# Mutations in an antibody Fv directed at TraA

The binder covered a tryptophan-bearing loop and one face of the adjoining helix on TraA, a protein from Actinomycetes. All structures and effects described here came from prediction and may not reflect real binding.

Target sequence, possibly a single domain: MSLILGEPTFTKTSEIRDYCENGRKLIRPLANEFRIASEELKAALKEIPGQSPWLLGADSKVRAMIVAKHLEHAAEGVEATCAGLIRTWLSFDKHFLQDMKKSKRAFDIKG

Starting Fv: VH: EVQLVESGGGLVQPGGSLRLSCAASGYDFEDHYNHWVRQAPGKGLEWVGMIVALIKDTRFNPNFKDRFTISADTSKNTAYLQMNSLRAEDTAVYYCATLGPSISTIDYWGQGTLVTVSS VL: DIQMTQSPSSLSASVGDRVTITCKSSQSLYFSRSGKNFLAWYQQKPGKAPKLLIYWASTLFSGVPSRFSGSGSGTDFTLTISSLQPEDFATYYCQQLYSLPATFGQGTKVEIK

Modelled complex:
Amino acid sequence: MSLILGEPTFTKTSEIRDYCENGRKLIRPLANEFRIASEELKAALKEIPGQSPWLLGADSKVRAMIVAKHLEHAAEGVEATCAGLIRTWLSFDKHFLQDMKKSKRAFDIKG
Amino acid sequence: EVQLVESGGGLVQPGGSLRLSCAASGYDFEDHYNHWVRQAPGKGLEWVGMIVALIKDTRFNPNFKDRFTISADTSKNTAYLQMNSLRAEDTAVYYCATLGPSISTIDYWGQGTLVTVSS
Amino acid sequence: DIQMTQSPSSLSASVGDRVTITCKSSQSLYFSRSGKNFLAWYQQKPGKAPKLLIYWASTLFSGVPSRFSGSGSGTDFTLTISSLQPEDFATYYCQQLYSLPATFGQGTKVEIK
């Protein structure tokens, strides 16, 4: 089984940045796709006739909103994951690159 | 296993307020209807209202509109019943209860919490 | 609101007796799209929460003894206990969930004779 983003071998600053950016680029479109799918799913499920008279037969509409909400939450999860990838790069810059600007040779020696 | 635990009952004077809590576990709390049902001493059962926390859909028995509100905190798996302008006839055991995927039944009940409204 | 009327209000019976409780609704509880009657029966013992026995008028809830049965359609419903056991002395409620607000019958107390 191969890794979708390739093997994570980090020997240069650019490899860290590129991994985070490539991961973000790969998954970020799914946020919008899941939102579109959520609305389509809600619309399709609302067309199913309710099997209970409760809520004047609107019980399937309520259930459709419940089911579709989980897909909206999945879209939010994609956005949070993308934010995490951005924060990984920013955290590396904050915690390591400031020190490496003082001693430029150390990271270059390692790769 | 499904568990529902009510709390917040007690003695209160007419015109007072109380907030009841229902801590839920053992099921996907936000995904289900969560009900409040009450029972006055020596009397039958009366449906108060319900909420689906995930979509914030709340329904009430008209008898309690304007005096009672239902809310939920999904991070705590807890439903709330805020009771205001309490009257002697609001004295009852208050149960929280939940439906499974079907809205035609109430499957699981808590043990209830007693509210006494007396001067 | 749909009014639910139970009969009798109380009864006395012995272990082994056949017990019948009736429930009448002010409107039909039958929903043609699903073919179901939206009526449930509950058992409640003193100091305890109600327990579901029967839903959709005649469907036995999981774990409920087979001596319990429900029948009826439309506006007239019956709970039957075929052979009363010591643990069956309780109050029984019917409940409609055809329309909001959900409403319950006034209860039927089954006592030891």

Numbering runs sequentially along each chain, without an antibody numbering scheme. Binder residues are labelled heavy or light, and all others belong to the target. Each trial was made on the best design so far, called the template.

## Heavy p.Asp31Glu

Heavy Asp31, in CDR-H1, formed a hydrogen bond with target His70. In simulations of the complex, the p.Asp31Glu variant was predicted to bind more favorably than the starting design and became the template. Glutamate kept the bond and also lay against Ile66 and His70, probably because its extra methylene extended its reach.

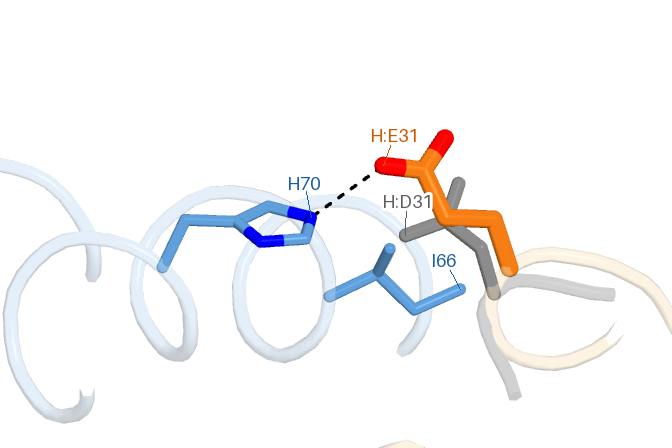
Heavy p.Asp31Glu near Ile66 and His70, with the old side chain gray, the new one orange and target residues blue. These views use one predicted model apiece and draw its polar contacts as dashes; some don't hold up in repeat predictions, and the text doesn't count them.

## Heavy p.Ser104Asp

Heavy Ser104, in CDR-H3, only grazed target Ser52. With p.Ser104Asp, the binder was predicted to grip the target about the same, so the template stayed. Aspartate brushed Trp54 instead, apparently trading one marginal contact for another.

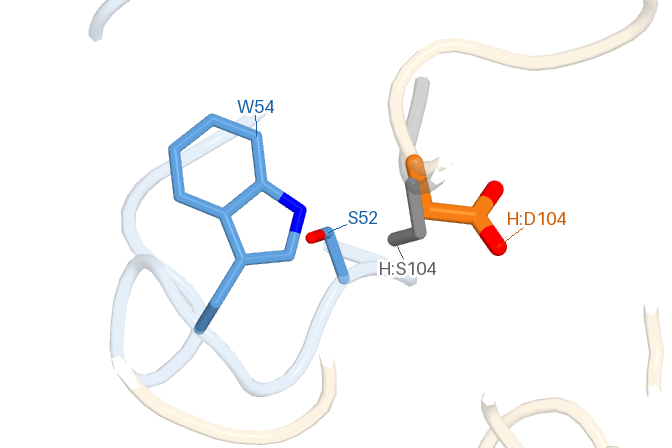
Heavy p.Ser104Asp with target Ser52 and Trp54.

## Light p.Arg33Gln

Light Arg33, in CDR-L1, rested against target Pro49 and hydrogen-bonded to the Gly50 backbone. By the model's reckoning, the p.Arg33Gln variant was as good a binder as the template, which was retained. Glutamine only skimmed Pro49, Gly50 and Gln51, suggesting that the arginine's contacts contributed little.

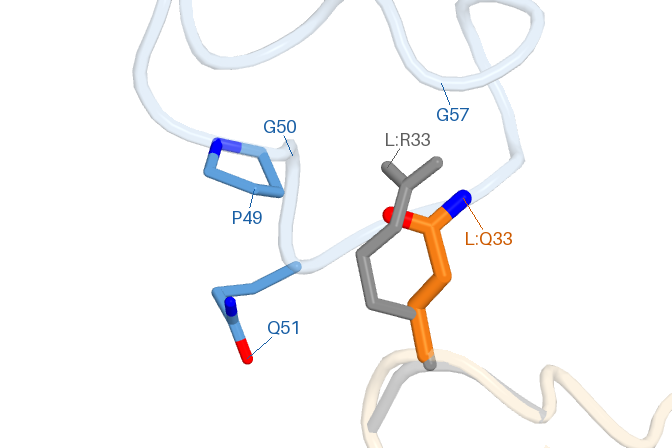
Light p.Arg33Gln with target Pro49, Gly50, Gln51 and Gly57.

## Heavy p.Val52Ile

Heavy Val52, in CDR-H2, sat against target Ile66. When p.Val52Ile was modeled, it appeared to impair binding and was dropped. Heavy Ile52 and Ile55 both traded Ile66 for Val62, heavy Leu54 lost its packing with His70, and heavy Arg59 left Leu55. One additional methyl group seemed enough to shift the CDR's seating on the helix.

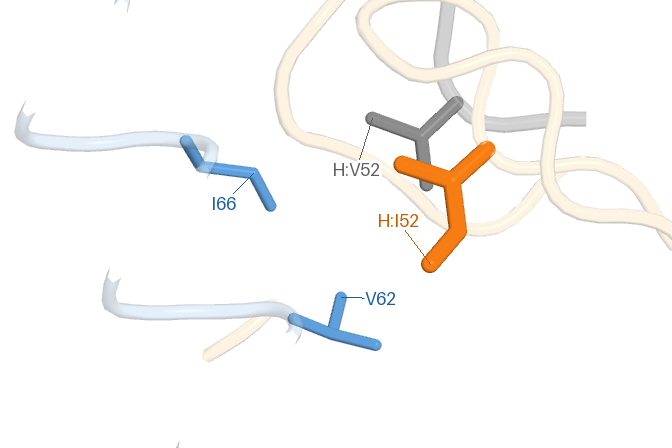
Heavy p.Val52Ile with target Val62 and Ile66.

## Light p.Arg33Leu

This trial returned to light Arg33, which touched target Pro49 and the Gly50 backbone. In the prediction, p.Arg33Leu seemed to leave affinity intact, and the template was unchanged. Leucine, like glutamine, made only glancing contact with Pro49, Gly50 and Gln51. With charged, polar and nonpolar side chains all tolerated, the position looked peripheral.

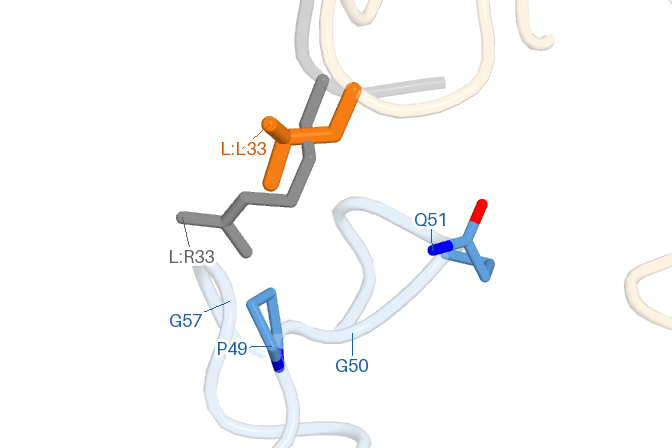
Light p.Arg33Leu with target Pro49, Gly50, Gln51 and Gly57.

## Heavy p.Asp57Phe and p.Pro101His

Heavy Asp57, in CDR-H2, just reached target Val62, while heavy Pro101, in CDR-H3, had no steady target contact. The double variant was computed to bind more favorably than the template, and both mutations were carried forward. Phenylalanine settled against Leu55 and Val62, histidine grazed Arg63, and heavy Arg59 lost contact with Leu55. An aromatic ring plausibly suited that hydrophobic patch better than a carboxylate, but neither mutation was tested alone, so the credit could not be assigned.

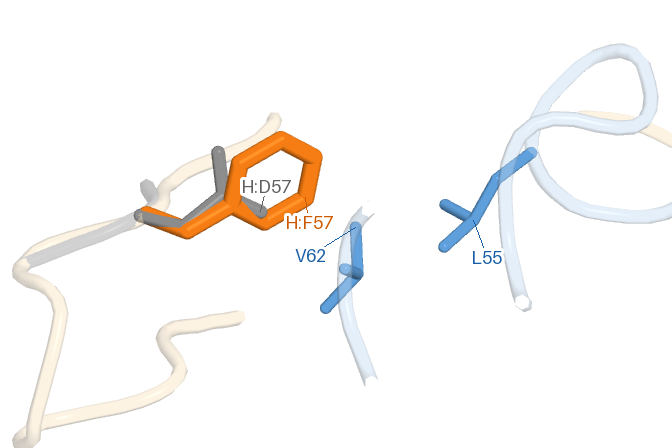
Heavy p.Asp57Phe with target Leu55 and Val62.

## Heavy p.Ile55Thr

Heavy Ile55, in CDR-H2, lay across target Met65, Ile66 and Lys69. With p.Ile55Thr, the computed grip was worse, and the template was kept. Threonine held Met65 and Ile66 but lost Lys69, although light Leu100 gained contact with Leu55. A smaller, more polar side chain probably covered this largely nonpolar stretch of helix less well.

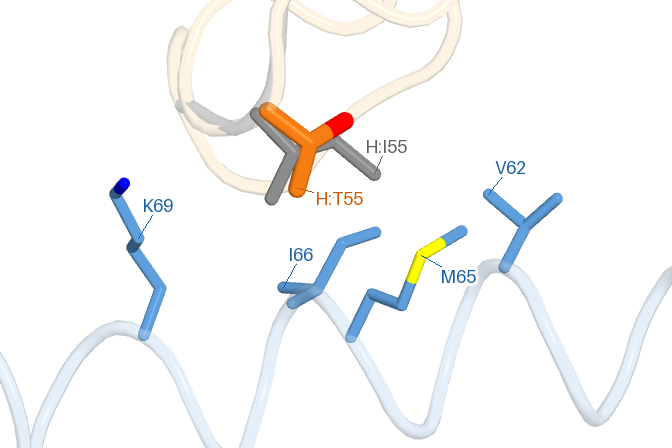
Heavy p.Ile55Thr with target Val62, Met65, Ile66 and Lys69.

## Heavy p.Leu99Met

In the template, heavy Leu99 of CDR-H3 made only faint contact with target Trp54. The model rated the p.Leu99Met variant a stronger binder, and it became the new template. Methionine nestled against Trp54. Its longer, unbranched side chain probably reached the indole ring more easily, and sulfur generally pairs well with aromatic rings.

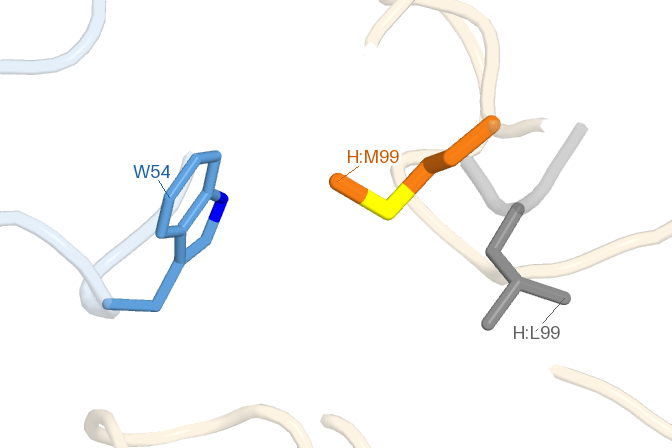
Heavy p.Leu99Met with target Trp54.

## Light p.Phe31Tyr

Light Phe31, in CDR-L1, lay along target Gln51, Ser52 and Pro53. As modeled, p.Phe31Tyr appeared to leave binding unaffected and was not adopted. Tyrosine touched the same residues, suggesting that the ring supplied the contact and the hydroxyl added little.

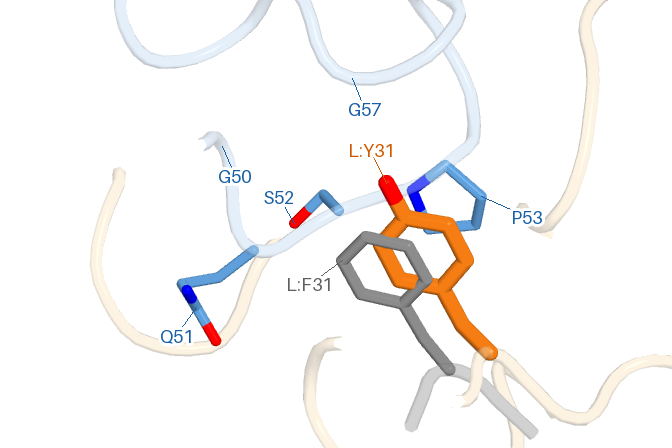
Light p.Phe31Tyr with target Gly50 through Pro53 and Gly57.

## Heavy p.Ser104Asp on the updated template

Heavy Ser104 now formed a hydrogen bond with target Ser52. Here p.Ser104Asp seemed to preserve the predicted affinity, and the template again stayed. Aspartate also bonded to Ser52, while light Arg33 gained contact with Gln51. Either small polar residue apparently served, with no benefit from the charge.

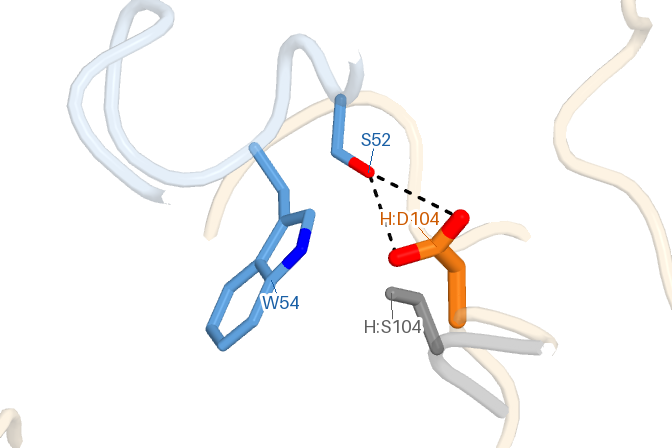
Heavy p.Ser104Asp on the updated template, with target Ser52 and Trp54.

## Light p.Ser99Gln

Light Ser99, in CDR-L3, only brushed target Trp54. In simulations, the p.Ser99Gln variant was predicted to bind as favorably as the template and did not replace it. Glutamine's contact with Trp54 was just as slight, so its extra length evidently found no use.

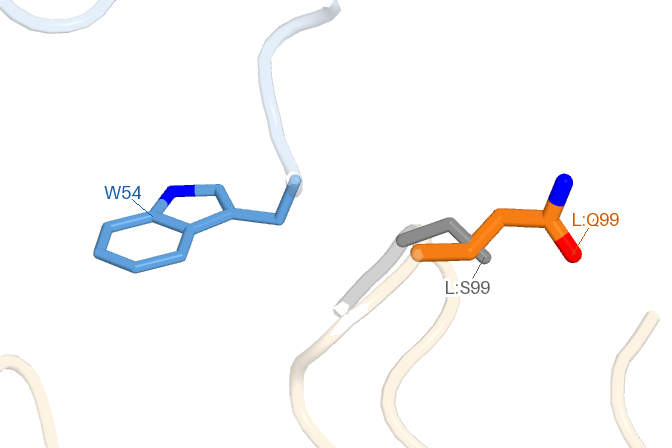
Light p.Ser99Gln with target Trp54.

## Light p.Leu97Val

Light Leu97, in CDR-L3, pressed against target Trp54. With p.Leu97Val, the expected grip was about the same, leaving the template in place. Valine scarcely reached Trp54, and light Tyr98 lost its backbone hydrogen bond to that residue. Heavy Met50 moved from Trp54 to Leu55, heavy His35 met Trp54, and heavy Tyr33 bonded to Asp59. These gains may have offset the losses.

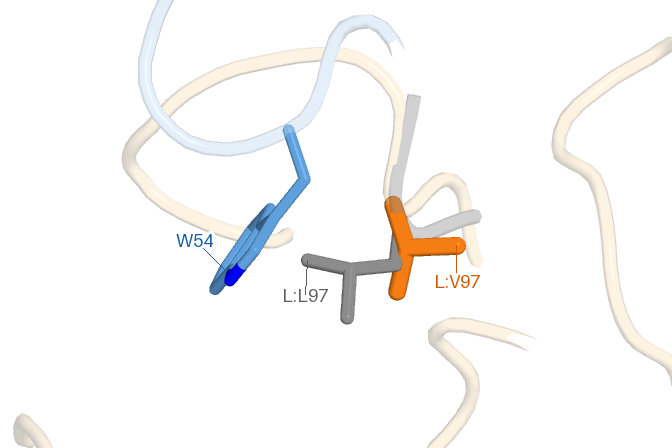
Light p.Leu97Val with target Trp54.

## Light p.Ser34Tyr and p.Phe38Gln

In CDR-L1, light Ser34 touched target Gln51 and hydrogen-bonded to its backbone, while light Phe38 lay against Ser52 and Pro53. By the model's reckoning, the double variant was a weaker binder than the template, and both mutations were dropped.

Tyrosine touched Gln51 without the bond, glutamine kept only Pro53, and heavy His101 lost Arg63. Heavy Ile103 gained contacts with Ser52 and Asp59 and a backbone hydrogen bond to Trp54, apparently without compensating. Either the missing Gln51 bond or the lost ring at light position 38 could have been responsible.

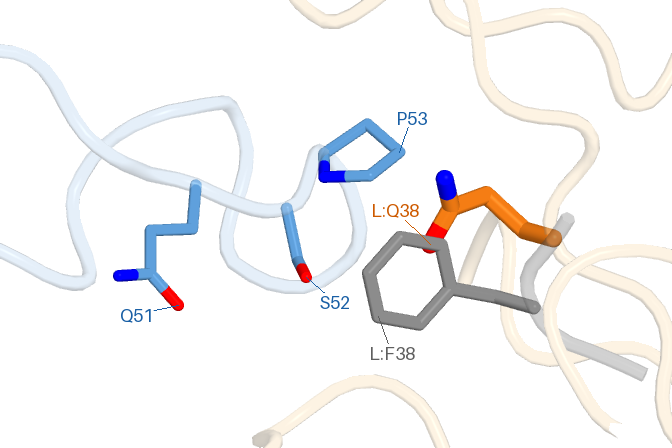
Light p.Phe38Gln with target Gln51, Ser52 and Pro53.

## Heavy p.Leu54Gly

Heavy Leu54, in CDR-H2, fitted against target Ile66, Lys69 and His70. As modeled, p.Leu54Gly appeared to impair binding severely, and the template was retained. Glycine kept only a trace of contact with Lys69, and heavy Glu31 lost Ile66, though light Arg33 picked up Gln51. Removing the side chain probably took away a central hydrophobic anchor and may also have loosened the CDR.

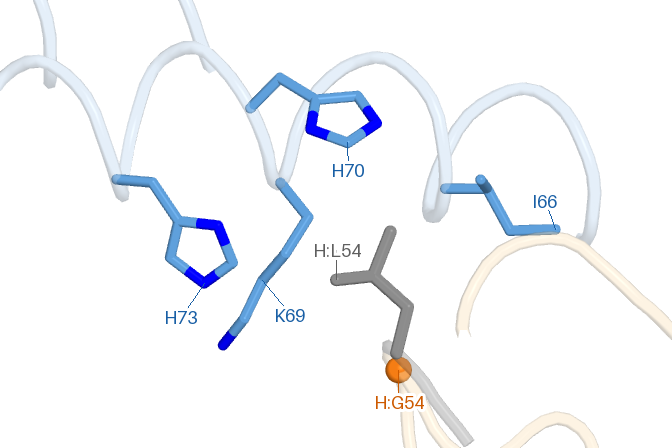
Heavy p.Leu54Gly with target Ile66, Lys69, His70 and His73.

## Light p.Leu100Phe

Light Leu100, in CDR-L3, bordered target Trp54. Predicted affinity seemed intact with p.Leu100Phe, which was not carried forward. Phenylalanine only grazed Trp54. Heavy Trp47 met that residue, heavy Met50 moved from it to Leu55, heavy Tyr33 bonded to Asp59, and heavy Ser104 lost its bond to Ser52. The pocket apparently rearranged around the larger ring at no net cost.

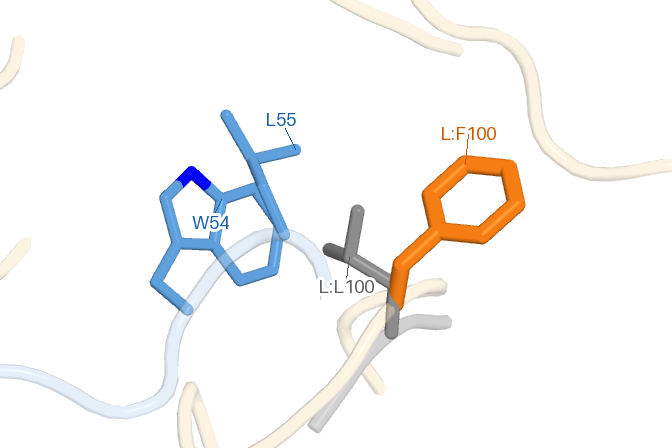
Light p.Leu100Phe with target Trp54 and Leu55.

## Heavy p.Tyr33Arg

Heavy Tyr33, in CDR-H1, lay against target Trp54 and Val62. In simulations, the p.Tyr33Arg variant was predicted to bind less favorably than the template and was set aside. Arginine formed a salt bridge with Asp59 but came close to the likewise positive Arg63. Heavy His101 lost Arg63, and heavy Ser104 lost its bond to Ser52. Repulsion and the lost aromatic packing probably outweighed the salt bridge.

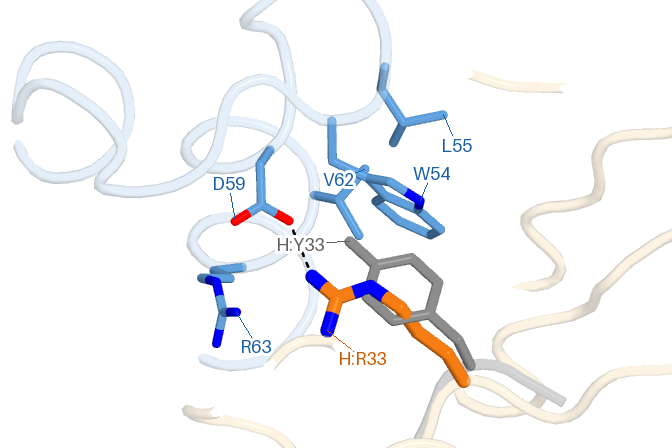
Heavy p.Tyr33Arg with target Trp54, Leu55, Asp59, Val62 and Arg63.

## Final design and the target's preferences

The best design carried heavy p.Asp31Glu, p.Asp57Phe, p.Leu99Met and p.Pro101His. It was predicted to bind far better than the starting Fv, with moderate confidence in the modeled interface.

Final Fv: VH: EVQLVESGGGLVQPGGSLRLSCAASGYDFEEHYNHWVRQAPGKGLEWVGMIVALIKFTRFNPNFKDRFTISADTSKNTAYLQMNSLRAEDTAVYYCATMGHSISTIDYWGQGTLVTVSS VL: DIQMTQSPSSLSASVGDRVTITCKSSQSLYFSRSGKNFLAWYQQKPGKAPKLLIYWASTLFSGVPSRFSGSGSGTDFTLTISSLQPEDFATYYCQQLYSLPATFGQGTKVEIK

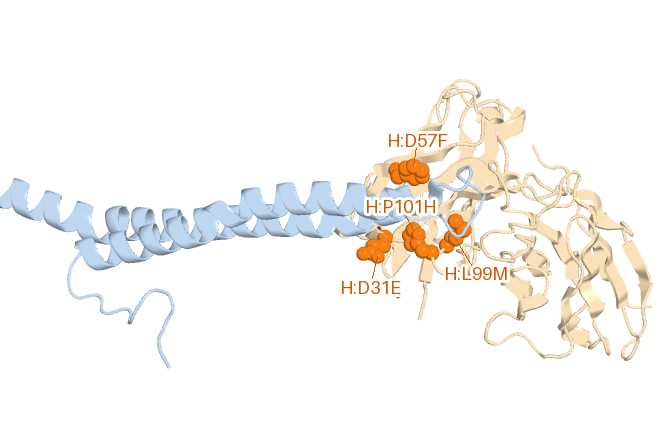
The whole final complex, with the target pale blue, the binder pale orange and side chains differing from the start as orange spheres.

On the target helix, the predictions favored closely fitted hydrophobic side chains: leucine at heavy 54 above all, isoleucine at heavy 55 and valine at heavy 52, together covering Met65, Ile66, Lys69 and His70. Glutamate at heavy 31 supplied both packing and a hydrogen bond to His70. Heavy Phe57, against Leu55 and Val62, and heavy His101, beside Arg63, were favored as a pair.

On the loop, they favored surrounding Trp54 with nonpolar or aromatic groups, notably heavy Met99 and Tyr33, and keeping light Ser34 and Phe38 together along Gln51 to Pro53. Light positions 31, 33, 97, 99 and 100 and heavy 104 tolerated the substitutions tried without gain.

The changes to avoid, according to the predictions, were stripping the side chain from heavy 54, making heavy 55 smaller and more polar, enlarging heavy 52, and replacing the ring at heavy 33 with a positive charge near Arg63.